# A three-helix minibinder against a DUF3144 domain

The surface covered by this binder consisted of hydrophobic patches on several target helices, bordered by charged side chains, and a proline-rich loop. It belonged to a DUF3144 domain-containing protein from Rhodospirillales, and the sequence used may represent a single domain. Every structure and binding outcome described here came from computational prediction, not measurement.

Target sequence: MTVGQRRTDDTAGVLPPQEGLANLRSELLLTLPRLLNRAMQGYSRFAAGCPPDDPKGFVAYQAGCRAALSHVQLLVKLAHWARANGLDEPPEFDADRLDGLIREAEDALRNETIDDQ

Starting binder, 71 residues: SELRRLFDRLFRVFEKARSSGKINPDILKDISEALGQLIPYVEYEAENDEDGEEAEEILRFALDFSLYAAQ

Computed backbone of the complex, before any changes:
Amino acid sequence: MTVGQRRTDDTAGVLPPQEGLANLRSELLLTLPRLLNRAMQGYSRFAAGCPPDDPKGFVAYQAGCRAALSHVQLLVKLAHWARANGLDEPPEFDADRLDGLIREAEDALRNETIDDQ
Amino acid sequence: SELRRLFDRLFRVFEKARSSGKINPDILKDISEALGQLIPYVEYEAENDEDGEEAEEILRFALDFSLYAAQ
């Protein structure tokens, strides 16, 4: 893939779609090291805390650890995309898993807003 | 398309949670994992779809979400 390096080279006033992705790749390569370091430090700090003894507190602790780890994993995937500059053949798209994750997020949001009323 | 519908739902969940101030660890986890599922697929779609606008939109959101989550 050839990456467009100059934004000032105007081509009929319309940016090619691949040039937009190349700019995003460059932005990710610039920002991800700091974000990843911050996210990893946050996970380490949270995970190093003493887990609560009570069941409710332990569940909240586990949820915090999972969220921090998932965020680190997302950043790693973004970094992989930015550095790959081409296709690794992805796993098969699992629409059912994605739908399930979205539904879990929707349910979690509903519980936060409804239970507080 | 199916990808578009799923992405729109995911975007809507984040926007609602952010605007209500109700982002919690479970929501962050689910959004992070869902975006992780999308990234490899949009790379494939971007390379096979000359448009690339959908891929850029999804990846931009993933970056924006990551900046928000790192606060």

The binder's first helix lay along the target's C-terminal helix. Its second ran between that helix and the target's central helix, and its third reached from the target's N-terminal region back to the central helix. Each trial made one replacement in the incumbent, meaning the best design so far.

## The second helix and the start of the third

Trial 1 made D30A in the binder's second helix. The aspartate had rested against target E104 and A105, forming a hydrogen bond to the backbone of A105 but bringing two negative charges close together. Computed binding stayed about level, and the starting design remained the incumbent. Alanine still touched both residues without the hydrogen bond, while binder E33 now lay near target E104. Any relief from repulsion may therefore have been cancelled out.

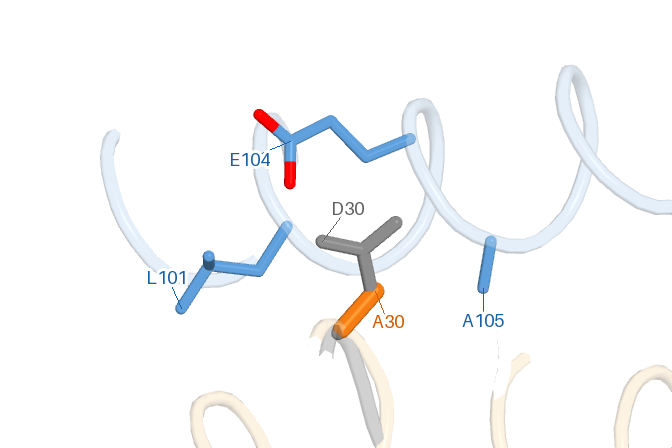
Binder replacement D30A beside target L101, E104 and A105, with the old side chain gray, the new one orange and target residues blue. Each close-up shows one of several predicted models, with close polar atoms joined by dashes; the description keeps to bonds found in a majority of the models.

Trial 2 tested E43A, farther along the same helix, where glutamate had formed a salt bridge with target R25 and leaned on target W81. The predicted effect was neutral, and the replacement was dropped. Alanine retained the tryptophan contact, and binder E47 took over the pairing with target R25, which probably covered the loss.

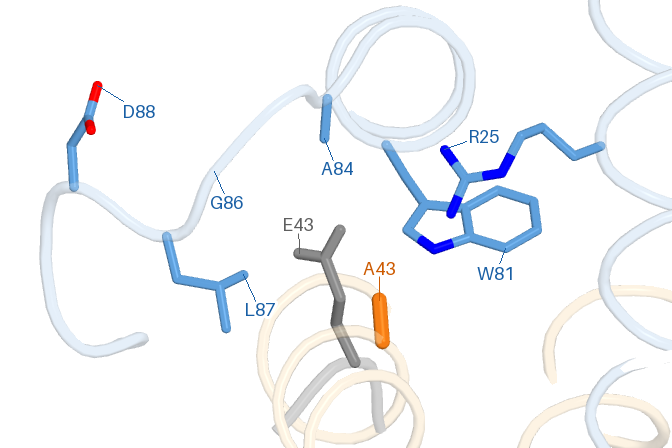
E43A on the binder, with target residues including R25 and W81.

Trial 3 introduced G52P early in the third helix, where glycine had only grazed target P17 and L21. Predicted binding was weaker, so glycine stayed. The proline settled against target P17, but among other shifts, binder E43 lost its salt bridge to target R25. Proline restricts the backbone and lacks an amide hydrogen, so it may have distorted this end of the helix.

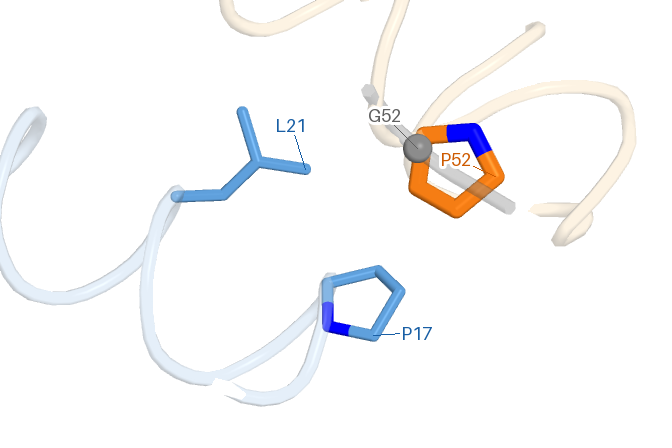
G52P on the binder, near target P17 and L21.

In trial 4, E50G replaced a nearby glutamate that had no lasting contact with the target. The variant performed about like the incumbent in silico and was not kept. Glycine did not engage the target either. A few contacts disappeared elsewhere, again including the bridge from binder E43 to target R25, which suggested that losing this bridge did not by itself explain trial 3.

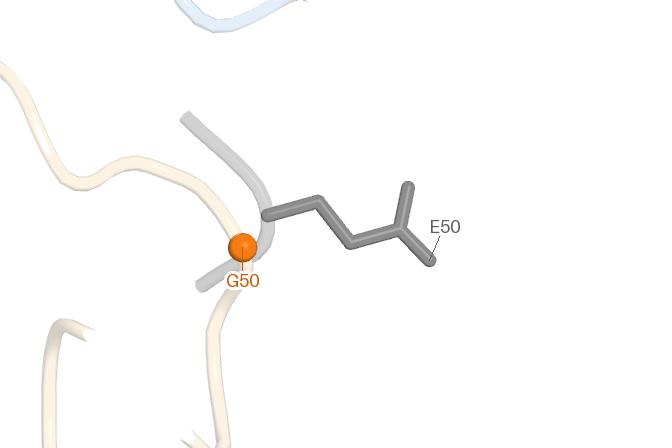
E50G on the binder, with no target residue close enough to draw.

## Where the first two helices meet the target

Trial 5 put R9F into the first helix. The arginine had paired with target D99 and E106 and lain against target I102. Computed binding hardly moved, and arginine was retained. Phenylalanine found no consistent partner, and the binder shifted, losing some first-helix contacts while its S66 engaged target H71 more fully. The contacts did not clearly explain why the salt bridges could be spared.

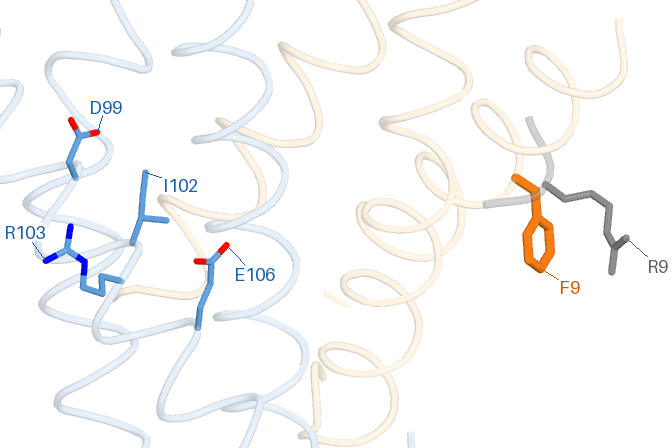
R9F on the binder, with target D99, I102, R103 and E106.

Trial 6 made Y44I, late in the second helix, where tyrosine had rested on target P90. Predicted binding was essentially unchanged, and the incumbent stood. Isoleucine touched the same proline, suggesting that this contact did not require an aromatic ring.

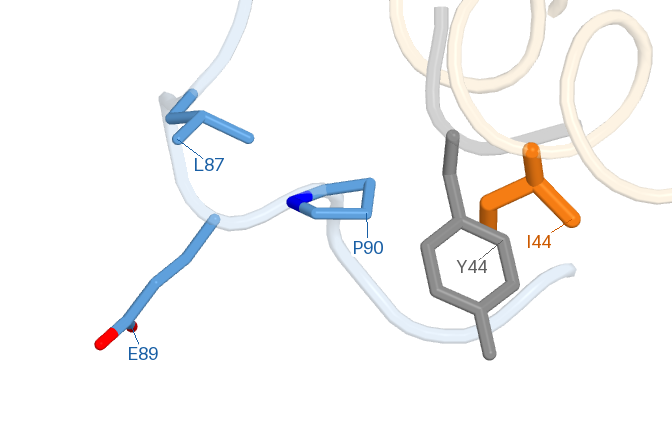
Y44I on the binder, beside target L87, E89 and P90.

Trial 7 tested V13Y in the first helix, at a valine that had sat against target A105 and E106. The variant underperformed in silico and was discarded. Tyrosine kept both contacts and also reached target L109. However, binder L10 left target I102, binder I27 left target A108, and binder N24 lost its hydrogen bond to target E112. The large ring may have wedged the neighbouring surfaces apart.

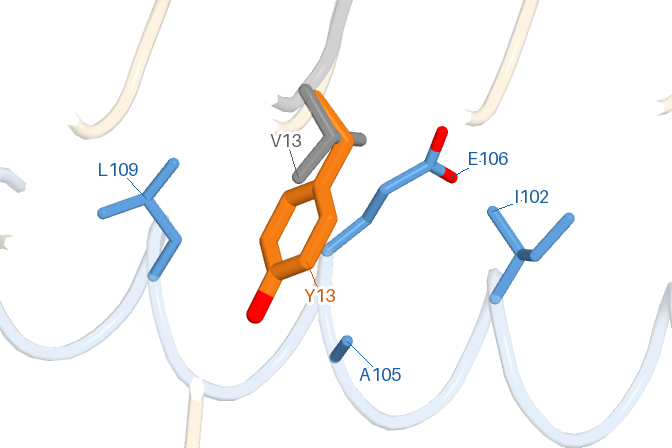
V13Y on the binder, with target I102, A105, E106 and L109.

In trial 8, K29W replaced a second-helix lysine that had lain across target R66 and A67. Computed binding went down, and lysine stayed. Tryptophan touched target R66 and S70, and some new contacts formed elsewhere, but binder D30, A34 and Q37 lost interactions with the target's C-terminal helix. A rigid, bulky ring probably fitted less easily between the target helices than a flexible chain did.

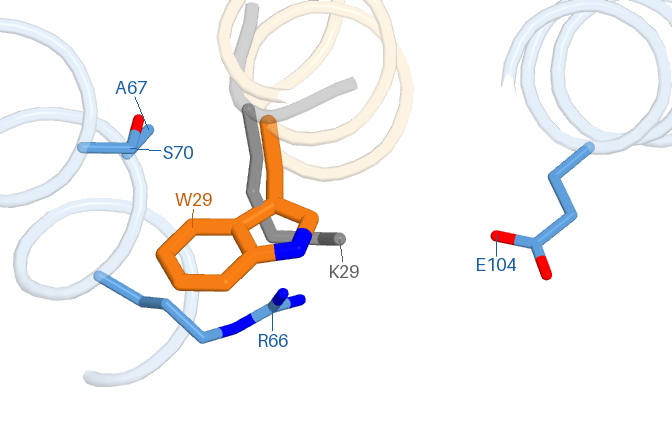
K29W on the binder, among target R66, A67, S70 and E104.

## Around the borders of the interface

Trial 9 made D51S in the third helix, where aspartate had only brushed target P17. The predicted effect was negligible, leaving the incumbent in place. Serine made the same glancing approach, so this side chain probably contributed little.

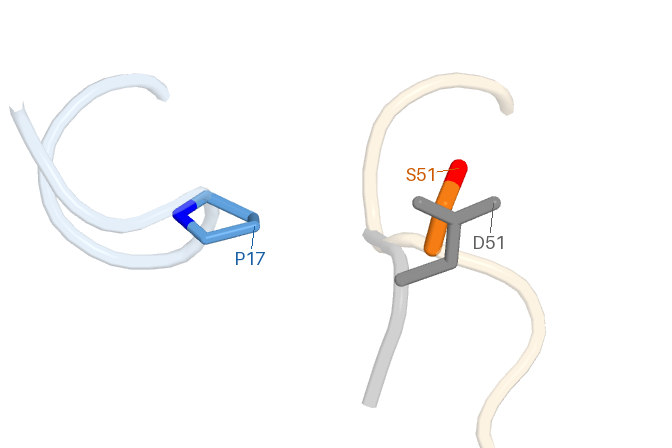
D51S on the binder, near target P17.

Trial 10 introduced L6R in the first helix. The leucine had nestled among target A95, L98, D99 and I102. Predicted binding was stronger, and this variant became the incumbent. Arginine kept the contacts with target L98 and I102 and formed a salt bridge with target D99, which binder R9 gave up. Farther away, binder E43 gained a hydrogen bond to target W81. Arginine likely suited this mixed patch because its hydrocarbon stem could cover the hydrophobic residues while its charged tip met the acid.

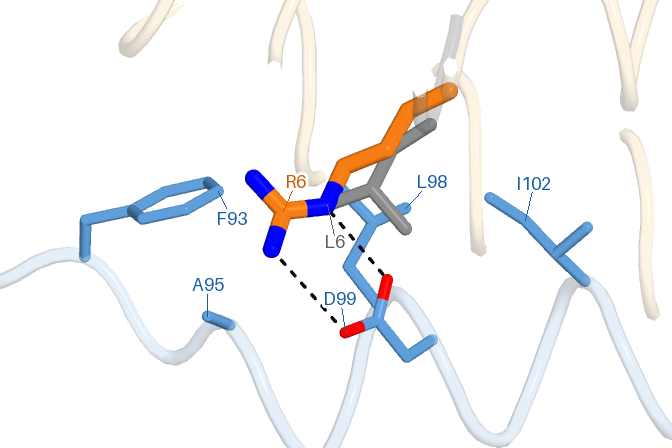
L6R on the binder, with target F93, A95, L98, D99 and I102.

Trial 11 tested K29R on the new incumbent, in which the lysine touched only target A67. Computed binding held steady, and the replacement was not adopted. Arginine preserved that contact but brought its positive charge near target R66, apparently gaining nothing over lysine.

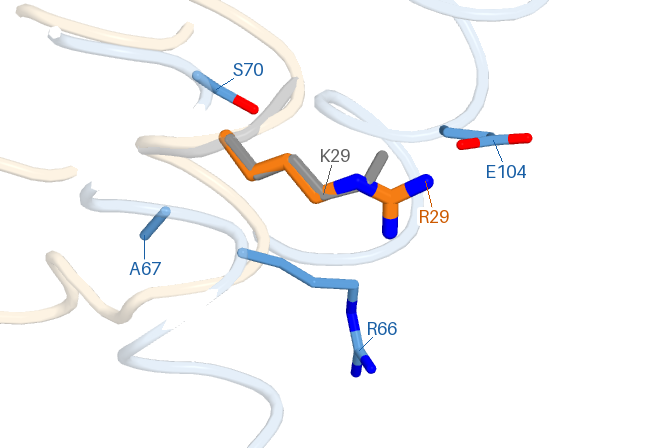
K29R on the binder, beside target R66, A67, S70 and E104.

Trial 12 made Y44F, removing the hydroxyl from the ring that lay on target P90. The variant roughly matched the incumbent in silico, so tyrosine remained. Phenylalanine made the same contact. Together with trial 6, this implied that a sizeable nonpolar surface was sufficient here.

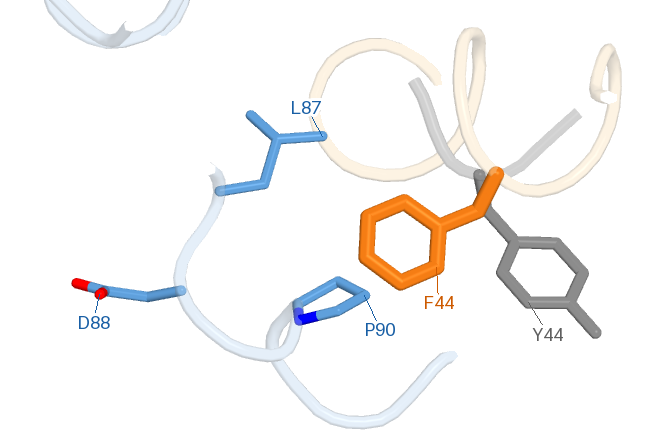
Y44F on the binder, near target L87, D88 and P90.

## The target's loops and flanking helices

Trial 13 introduced G52L, at a glycine that was just within reach of target L21. Computed binding went up, and the replacement joined L6R in the incumbent. Leucine lay against target Q18 and L21. Nearby contacts rearranged, with binder E43 reaching target L21 as binder A55 left it. Leucine probably filled space that glycine had left open, and it favours a helix more than either glycine or proline does.

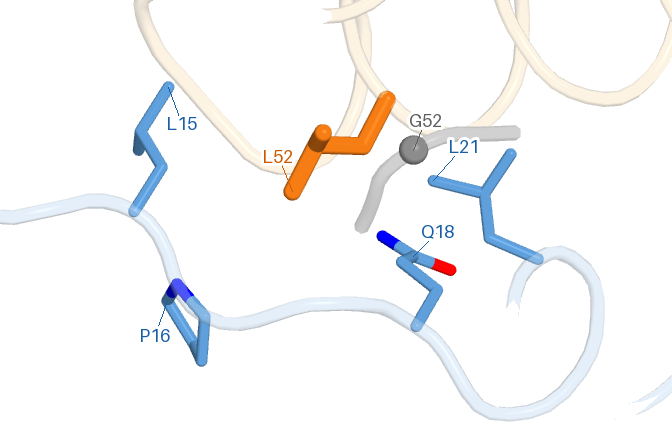
G52L on the binder, with target L15, P16, Q18 and L21.

In trial 14, V13I lengthened the side chain facing target A105 and E106. There was no appreciable change in predicted binding, and valine was kept. Isoleucine touched the same pair. The site seemed to have room for one extra carbon, though not for a tyrosine ring.

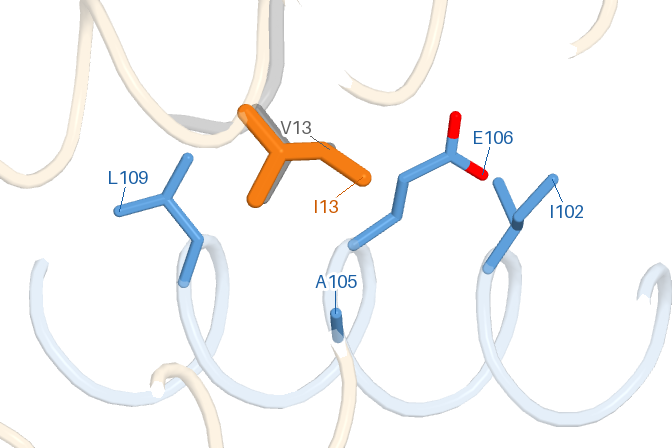
V13I on the binder, facing target I102, A105, E106 and L109.

Trial 15 tested P40N in the second helix, where proline had sat against P90 and P91 of the target's loop. The predicted effect was strongly negative, and the incumbent was retained. Asparagine made no stable contact, the binder shifted, and binder R6 lost its hold on target L98, D99 and I102. The nonpolar fit between proline rings may have positioned the whole binder in a way that a polar amide could not.

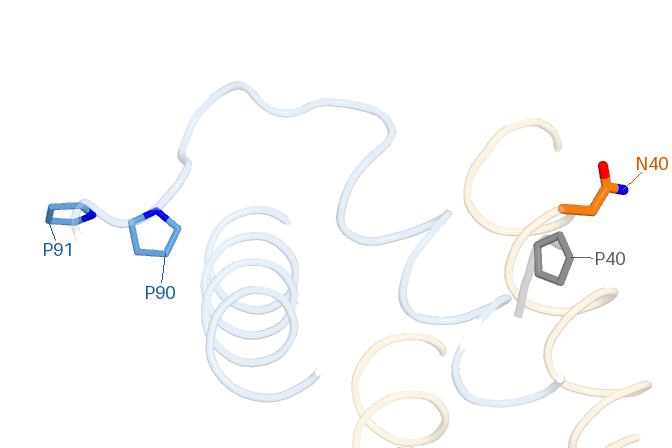
P40N on the binder, beside target P90 and P91.

Trial 16 repeated K29R, now with binder L52 present and the lysine still touching target A67. Computed binding was about the same, and lysine stayed. Arginine contacted both R66 and A67 of the target, but repulsion between the two arginines may have offset the added contact.

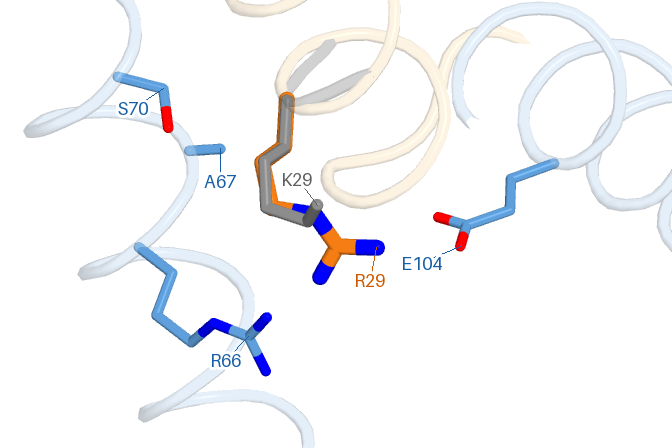
K29R on the binder, with target R66, A67, S70 and E104.

## The interface as a whole

The best design was the one from trial 13, carrying L6R and G52L. It outperformed the starting design in silico, and its interface was predicted with confidence.

Final binder: SELRRRFDRLFRVFEKARSSGKINPDILKDISEALGQLIPYVEYEAENDEDLEEAEEILRFALDFSLYAAQ

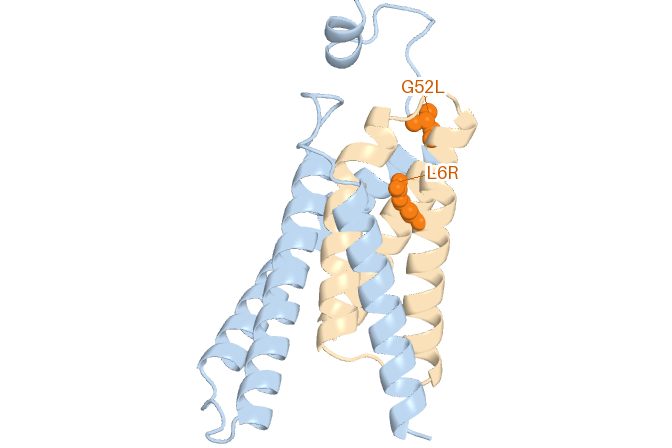
The whole final complex, with the target pale blue, the binder pale orange and the side chains that differ from the start shown as orange spheres.

The predictions favoured a broad hydrophobic footprint with polar contacts around it. Binder L10, I27 and L38 covered the target's C-terminal helix, while binder L35, I39, L59 and F65 covered the patch formed by target L74, L78 and W81. These positions were never replaced, so their importance was inferred from contacts alone.

Among the binder positions tested, the predictions most clearly favoured keeping proline at 40, against the target's proline pair. They also favoured arginine at 6, spanning a hydrophobic patch and an acid, and a helix-forming hydrophobic residue, leucine, at 52 beside target L21. Binder position 13 suited valine or isoleucine, 29 suited flexible lysine or arginine, and 44 accepted tyrosine, phenylalanine or isoleucine. The charges at binder positions 9, 30, 43, 50 and 51 could each be removed singly with little predicted effect. The choices to avoid, by these predictions, were bulky aromatic rings at 13 and 29, proline at 52 and, above all, asparagine in place of the proline at 40.